Computed redesign of a 63-residue minibinder against a DinB-like domain-containing protein

The target is a DinB-like domain-containing protein from Chloroflexota, possibly one domain of a longer chain.

Target sequence: MREQKIVDHAHPVAEIGVWIWALEDARRRTNEEIAQLSEAMIDWQPPHGDSTIGSVLYHIALIEADWLYDEVLGLDAYPEPAASLLPHPHRTKQGLLTPVFGEPIAHHTARLAKIRELLLETFNEMSLADFRRARELERYIVTPEWVLHHLCQHEAEHRSQIGGLRIAFERAHGIETS

Starting binder sequence: MITRASKIFAEYLDEIWDELTTRPIDEEYAQEIVDEYFGDDESPTEEELESIKKSILKMADKL

Here is the predicted structure of the unmutated complex.
């Protein structure tokens, strides 16, 4: 039976460890959703949607890196290897997710895992004071603590979107879901 | 670094959050958000309204 409790994440600051656990728990559920995907689903364009599963997977990784490097670290550009992993802009001029095609599931999961590793390298070294220090950016104010909260919500929302796209593919192709 | 336009944007971010998260935001729609939510209160200048539009577009990119 799975316990519904927060498992300690190895971090000297308990408050940071709790958020890292929440972030990793969200990723575990995302990986469970990805495990249900087939390669045929990744670039399938739904009749009434304007995003593919592959584009949504890229977007999850992109937003994680963007909040890390722009807001938390205050950088003007992503360093390597994030820059090479995330070559596409956020959205089209119409506000749609930038289409990302032609990448297998393994490439999408590797990008997600690598960006998460880079994010954790920053947060594993962070003090509580820095975790809660406001970043006063040109257009708004945010803390690294709030960033982790947002990334948990963001991933969960897009995981649900991916699940919906998977079910839509299965219905369009006469496949029974388990 | 923090401008009056940025403070106005931050004050209204909660009110426009659903707009930013539920549909694509292009420049035309960002302008509609500016016109609807930011034209009456505190009498922002035209330059400040343009800065607020850029903030809307930047935030939409991050969601």
């Amino acid at each position: 039976m799975r316990e519904q409790k927060i498992v300690d994440h190895a971090h000297p600051v308990a408050e940071i460890g709790v958020w890292i656990w929440a972030l990793e728990d969200a990723r575990r559920r995302t990986n469970e959703e990805i495990a249900q995907l087939s390669e045929a689903m990744i670039d399938w364009q739904p009749p009434h949607g304007d995003s593919t599963i592959g584009s949504v997977l890229y977007h999850i990784a992109l937003i994680e890196a963007d909040w890390l490097y722009d807001e938390v670290l205050g950088l003007d550009a992503y360093p390597e290897p994030a820059a090479s992993l995330l070559p596409h802009p956020h959205r089209t001029k119409q506000g749609l997710l930038t289409p990302v095609f032609g990448e297998p599931i393994a490439h999408h999961t590797a990008r997600l895992a690598k960006i998460r590793e880079l994010l954790l390298e920053t947060f594993n070294e962070m003090s509580l004071a820095d975790f809660r220090r406001a970043r006063e950016l040109e257009r708004y104010i945010v803390t690294p603590e709030w960033v982790l909260h947002h990334l948990c919500q963001h991933e969960a929302e897009h995981r649900s979107q991916i699940g919906g796209l998977r079910i839509a593919f299965e219905r369009a192709h006469g496949i029974e879901t388990s | 670094m923090i401008t009056r336009a940025s403070k106005i944007f931050a004050e209204y971010l909660d009110e426009i959050w659903d707009e930013l998260t539920t549909r694509p935001i292009d420049e035309e729609y960002a302008q509609e958000i500016v016109d609807e939510y930011f034209g009456d209160d505190e009498s922002p200048t035209e330059e400040e309204l343009e800065s607020i539009k850029k903030s809307i577009l930047k935030m939409a990119d991050k969601l």

Every structure and every outcome reported here is a model's prediction; none has been measured in an experiment.

In the starting model, the C-terminal end of the binder's helix 3 lies against an acidic patch on the target's helices. The binder's Lys58 forms a salt bridge with the target's Asp70, and Lys62 forms salt bridges with Asp66, Asp70 and Glu71. Backbone hydrogen bonds from the binder's Ala60, Lys62 and Leu63 reach the target's Arg91, Trp67, and His59 and His154, respectively. The binder's Pro24 and Asp26, in a loop, meet a target loop at Gln94, Gly95 and Leu96. The binder's helix 1 and the middle of its helix 3 face a second target loop, Glu136 to Ile141, while the binder's Trp17 rests on the target's Trp146. Each candidate below is built from the running best and compared with it.

1. The first candidate carries S6K/D61S, one replacement in helix 1 and one near the end of helix 3. It is a better predicted binder than the start and becomes the running best. The side chain of Ser6 hydrogen-bonds to the backbone of the target's Glu138; Lys6 bonds to the backbone of Leu137 instead and touches Tyr140 as well as Arg139, probably because lysine is longer. At position 61, aspartate's contact with the target's His90 gives way to looser serine contacts with Ile63, His90 and Arg91. Which replacement brings the gain is not resolved.

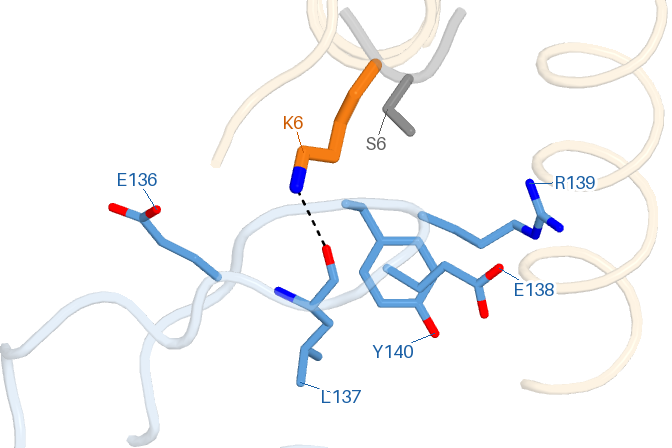
Close-up of S6K, with the old side chain in gray, the new one in orange and the target's Glu136, Leu137, Glu138, Arg139 and Tyr140 in blue. Here and below, any dashes link polar atoms that lie close in one sampled model; the description keeps to bonds found in a majority of the models.

2. I25V/S51N trims a loop side chain by one carbon and enlarges a polar one in helix 3. Predicted binding is much stronger, and both replacements are carried forward. Neither position explains this directly: residue 25 stays at the margin of the target's Gln94 and Gly95, and residue 51 at the margin of Arg139. The visible changes are in the binder's helix 1, where Leu13 and Trp17 now reach the target's Tyr140, Phe9 moves from Tyr140 to Arg139, and Lys6 loses its bond to Leu137.

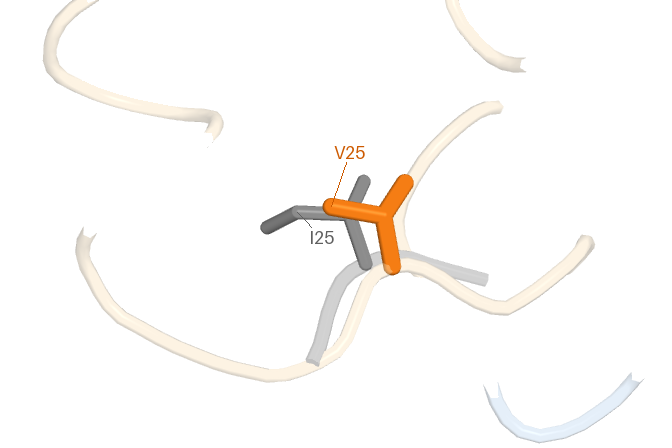
Close-up of I25V, where no target residue is close enough to be drawn.

3. K58Y/K62V replaces two lysines of helix 3. The candidate vastly underperforms the running best in silico, and both lysines stay. In the running best they form salt bridges with the target's acidic patch, Lys58 with Asp70 and Lys62 with Asp66, Asp70 and Glu71. The candidate's complex is not modelled reliably enough to read new contacts. The likely problem is the loss of two positive charges opposite three acids, though the pair cannot be divided.

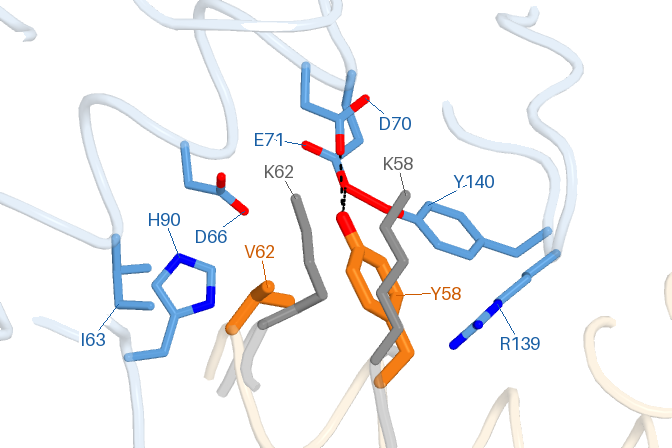
Close-up of K62V and K58Y, with the target's Ile63, Asp66, Asp70, Glu71, His90, Arg139 and Tyr140.

4. V25I/N51D restores the starting isoleucine in the loop and puts an acid in helix 3. Predicted binding is far weaker, so Val25 and Asn51 remain. Both have only marginal contacts in the running best, Val25 with the target's Gln94 and Gly95, and Asn51 with Arg139. With no dependable model of the new complex, the contacts do not explain the size of the drop. Aspartate's negative charge near the target's Glu138 is one possible cause.

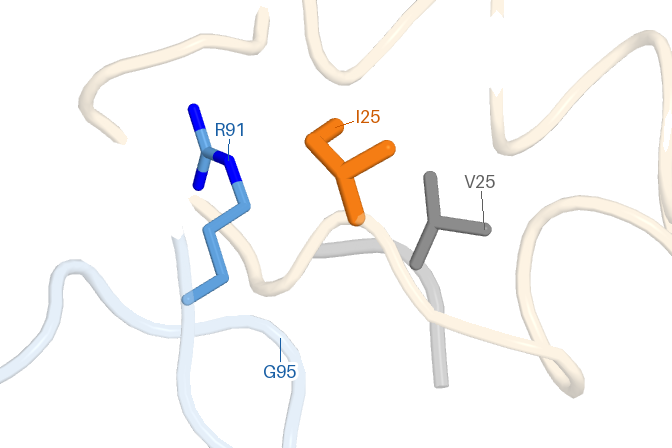
Close-up of V25I, with the target's Arg91 and Gly95.

5. V25H/S61Y introduces two larger, aromatic side chains, one in the loop and one late in helix 3. This is a far poorer predicted binder, and neither replacement is kept. Val25 lies at the edge of the target's Gln94 and Gly95, while Ser61 sits against His90. The model does not settle on a placement for the candidate, so its contacts are unknown. Added bulk at one or both positions may be what the interface fails to accommodate.

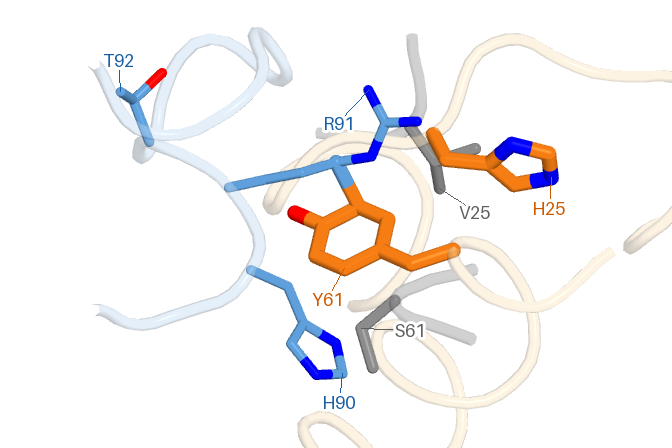
Close-up of S61Y and V25H, with the target's His90, Arg91 and Thr92.

6. D26S/A60V removes a loop charge and adds a branched side chain to helix 3. The result is much weaker predicted binding, and the running best is unchanged. There, Asp26 contacts the target's Gln94, and Ala60 lies lightly against Arg91. No trustworthy interface emerges for the candidate. Valine's extra bulk beside Arg91 is a plausible cause, but the loss of Asp26 could matter equally.

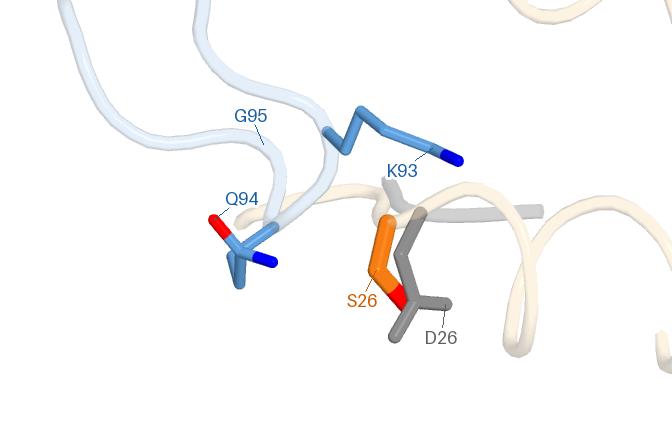
Close-up of D26S, with the target's Lys93, Gln94 and Gly95.

7. V25L/M59N pairs a larger loop side chain with a polar one in helix 3. It falls far behind the running best in predicted binding and is set aside. Met59 rests against the target's Tyr140, whereas Val25 has only slight contact with Gln94 and Gly95. The candidate's own contacts cannot be read with confidence. Asparagine probably suits the aromatic ring less well than nonpolar methionine, although V25L may contribute.

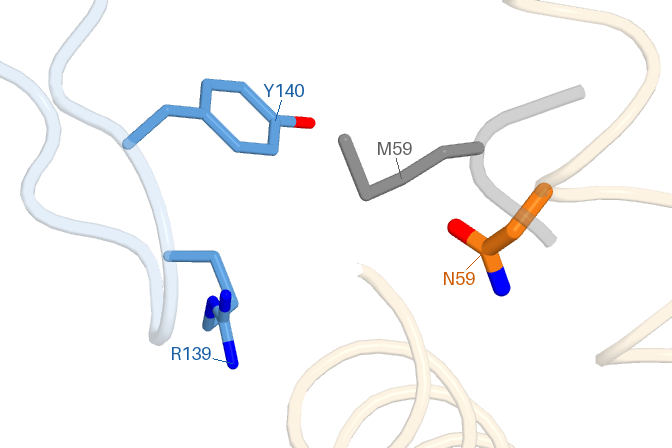
Close-up of M59N, with the target's Arg139 and Tyr140.

8. N51D/I52F changes two neighbours in helix 3. The candidate is a far poorer predicted binder, and Asn51 and Ile52 are retained. Here the interface can be read: Asp51 forms a salt bridge with the target's Arg139 but also lies close to Glu138, which has the same charge. Phe52 loses the slight contact that Ile52 has with Arg139, while the binder's Trp17 gains Trp146. Repulsion from Glu138 may offset the new salt bridge, but I52F could also be responsible.

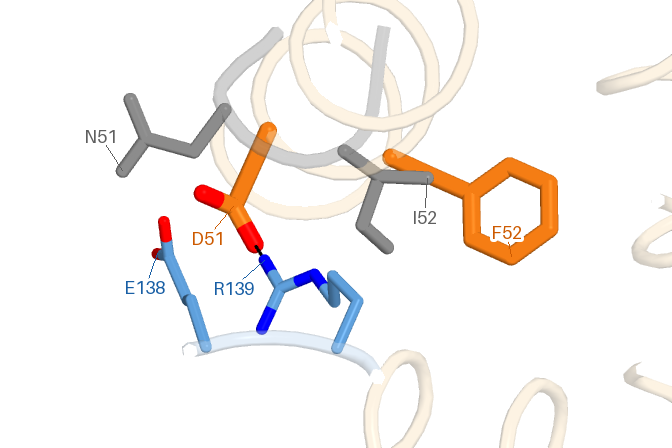
Close-up of N51D and I52F, with the target's Glu138 and Arg139.

9. D18Y/V25I places an aromatic residue in helix 1 and isoleucine in the loop. Predicted binding is weaker, and the running best stands. Residue 18 has no lasting contact with the target either before or after, and residue 25 keeps its marginal position near Gln94 and Gly95. Elsewhere, Lys6 regains the target's Leu137 backbone, Arg139 and Tyr140, while Phe9 loses Arg139, and Leu13 and Trp17 lose Tyr140. The contacts at the two replaced positions do not account for the result.

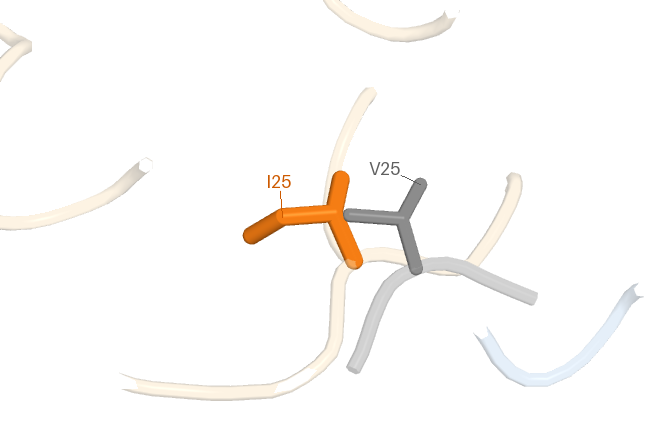
Close-up of V25I, where no target residue is close enough to be drawn.

10. K62R/L63I makes two conservative replacements at the binder's C-terminus. The candidate underperforms the running best in silico, so Lys62 and Leu63 stay. Arg62 keeps the salt bridges with the target's Asp66, Asp70 and Glu71 and adds hydrogen bonds, one to His90 and one from its backbone to His150. Ile63 touches His150 but loses the backbone hydrogen bond to His59. Positive charge alone is evidently not enough to preserve the prediction, and the contacts do not show which replacement costs more.

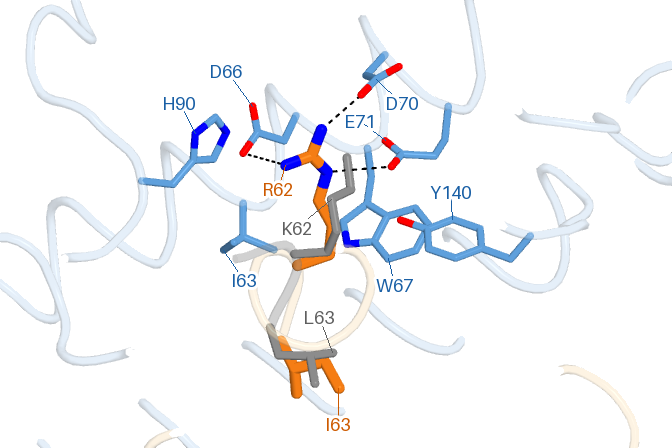
Close-up of K62R and L63I, with the target's Ile63, Asp66, Trp67, Asp70, Glu71, His90 and Tyr140.

11. I52A/K62A shortens two side chains in helix 3. Predicted binding drops sharply, and both original residues are kept. Ile52 has only a glancing contact with the target's Arg139, but Lys62 forms salt bridges with Asp66, Asp70 and Glu71 and rests on Trp67. The candidate's placement is too uncertain to compare. Since alanine cannot supply lysine's charge, K62A is the likelier source of the loss, though I52A is not ruled out.

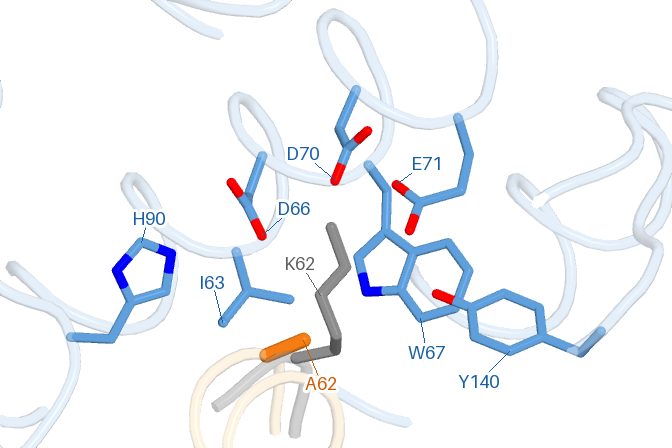
Close-up of K62A laid onto the earlier design's pose, with the target's Ile63, Asp66, Trp67, Asp70, Glu71, His90 and Tyr140.

12. P24S/L63S puts serine at one loop position and at the C-terminus. This candidate is a far poorer predicted binder and is not adopted. Pro24 sits firmly against the target's Gly95 and Leu96; Ser24 keeps only faint contact there and with Arg91. Ser63 retains the backbone hydrogen bonds to His59 and Arg91. The binder also settles differently, with Leu13 and Trp17 leaving Tyr140. Serine's smaller nonpolar surface may contribute at either position.

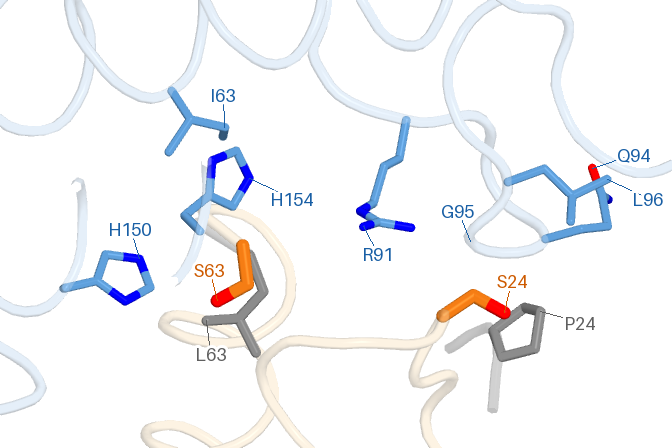
Close-up of L63S and P24S, with the target's Ile63, Arg91, Gln94, Gly95, Leu96, His150 and His154.

13. W17G/S61Q removes a helix 1 aromatic and lengthens a helix 3 side chain. Predicted binding is much weaker, leaving the running best in place. Trp17 contacts the target's Tyr140; Gly17 contacts nothing. Gln61 spreads lightly over Ile63, His90, Arg91 and Thr92, where Ser61 has a firmer contact with His90. The binder's placement changes, and Asp26 loses Gln94. Loss of the large aromatic surface is a likely contributor, but S61Q prevents a clean assignment.

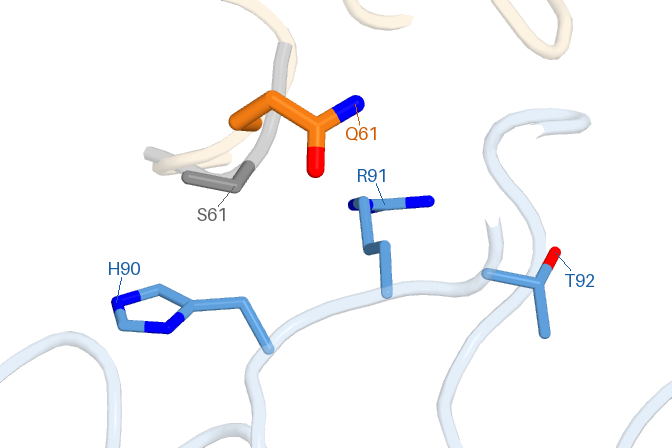
Close-up of S61Q, with the target's His90, Arg91 and Thr92.

14. L13V/A60V combines a shorter side chain in helix 1 with a larger one in helix 3. It underperforms the running best by a wide margin in silico, and neither replacement is carried forward. Leu13 contacts the target's Tyr140, and Ala60 lies lightly beside Arg91. The candidate yields no interface clear enough to interpret. A size mismatch at one or both positions would fit the result, without showing which matters.

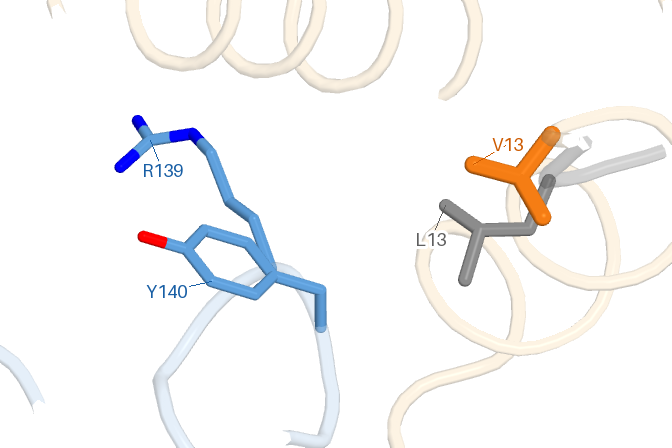
Close-up of L13V, with the target's Arg139 and Tyr140.

15. V25I/S61N makes two modest enlargements, one in the loop and one in helix 3. Even so, the candidate is a far poorer predicted binder, and Val25 and Ser61 remain. Ile25 keeps the same marginal contacts with the target's Gln94 and Gly95, and Asn61 still touches His90. Changes appear instead in helix 1, where Leu13 and Trp17 lose Tyr140 and Trp17 gains Trp146. The local contacts do not explain so large a drop.

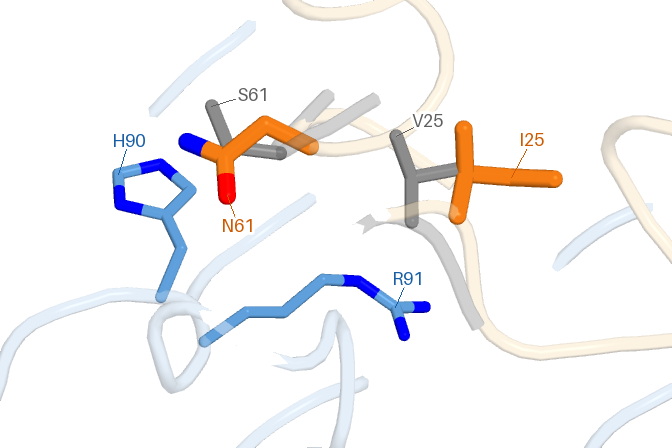
Close-up of S61N and V25I, with the target's His90 and Arg91.

16. P24L/K62S replaces the loop proline and the helix 3 lysine. Predicted binding is again far weaker, and both original residues are retained. Pro24 rests on the target's Gly95 and Leu96, while Lys62 bridges Asp66, Asp70 and Glu71. The new complex is not defined well enough to trace contacts. Serine has no charge to offer the three acids, a probable cause, though P24L may add to the loss.

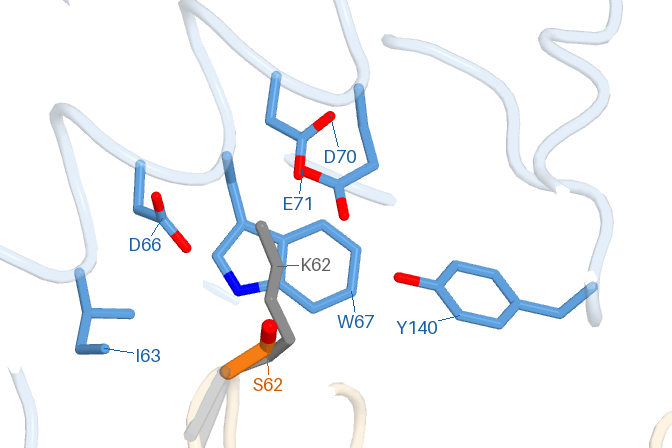
Close-up of K62S laid onto the earlier design's pose, with the target's Ile63, Asp66, Trp67, Asp70, Glu71 and Tyr140.

17. K6A/A10S alters two positions in helix 1. The candidate outperforms the running best in silico and takes its place. Lys6 and Ala10 have no lasting target contact beforehand; afterwards Ala6 touches the target's Arg139, and Ser10 touches Ile141 while its side chain hydrogen-bonds to that residue's backbone. The binder's Ile2 gains Glu136 and Ile141, and Phe9 returns to Tyr140. Serine's hydroxyl, absent from alanine, plausibly helps, but the share owed to K6A is unknown.

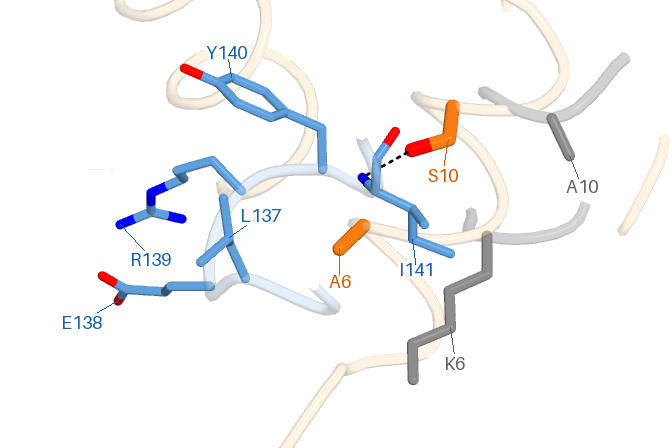
Close-up of K6A and A10S, with the old binder laid onto the new pose and the target's Leu137, Glu138, Arg139, Tyr140 and Ile141.

The overall best is candidate 17, which differs from the start by S6A/A10S/I25V/S51N/D61S. Its predicted binding is much stronger than that of the starting design, and its modelled interface is confident.

Best binder sequence: MITRAAKIFSEYLDEIWDELTTRPVDEEYAQEIVDEYFGDDESPTEEELENIKKSILKMASKL

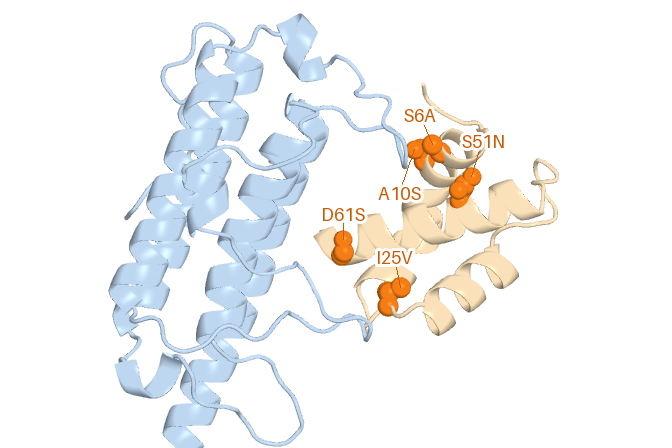
The whole final complex, with the target in pale blue, the binder in pale orange and the side chains that differ from the start as orange spheres.

What this target wants from a binder

The predictions favor positive charge at the end of helix 3. Lys62 faces the target's Asp66, Asp70 and Glu71, and valine, alanine and serine there all accompany large losses; arginine, tested with L63I, accompanies a smaller one. Lys58 faces Asp70 and Glu71 and is best kept, although its only test also changes Lys62.

Between and beside these lysines, small residues are favored at positions 60 and 61. Valine at 60 and asparagine, glutamine or tyrosine at 61 all appear in much weaker candidates, always with a second replacement. Nonpolar Met59 suits the target's Trp67 and Tyr140, and Leu63 contributes backbone hydrogen bonds to His59 and Arg91.

Against the target's loop from Glu136 to Ile141, helix 1 does best with Ala6, aromatic Phe9 and a small hydroxyl residue, Ser10. Trp17 offers aromatic surface to Trp146 and His150. In helix 3, neutral Asn51 hydrogen-bonds to Arg139, whereas aspartate fares badly in both candidates that carry it.

In the binder's loop, Pro24 covers Gly95 and Leu96, Asp26 meets Gln94, and Val25 is favored over isoleucine, leucine and histidine, though never tested alone. The predictions therefore advise against removing charge opposite the acidic patch, adding bulk at positions 25, 60 or 61, and placing an acid near Glu138.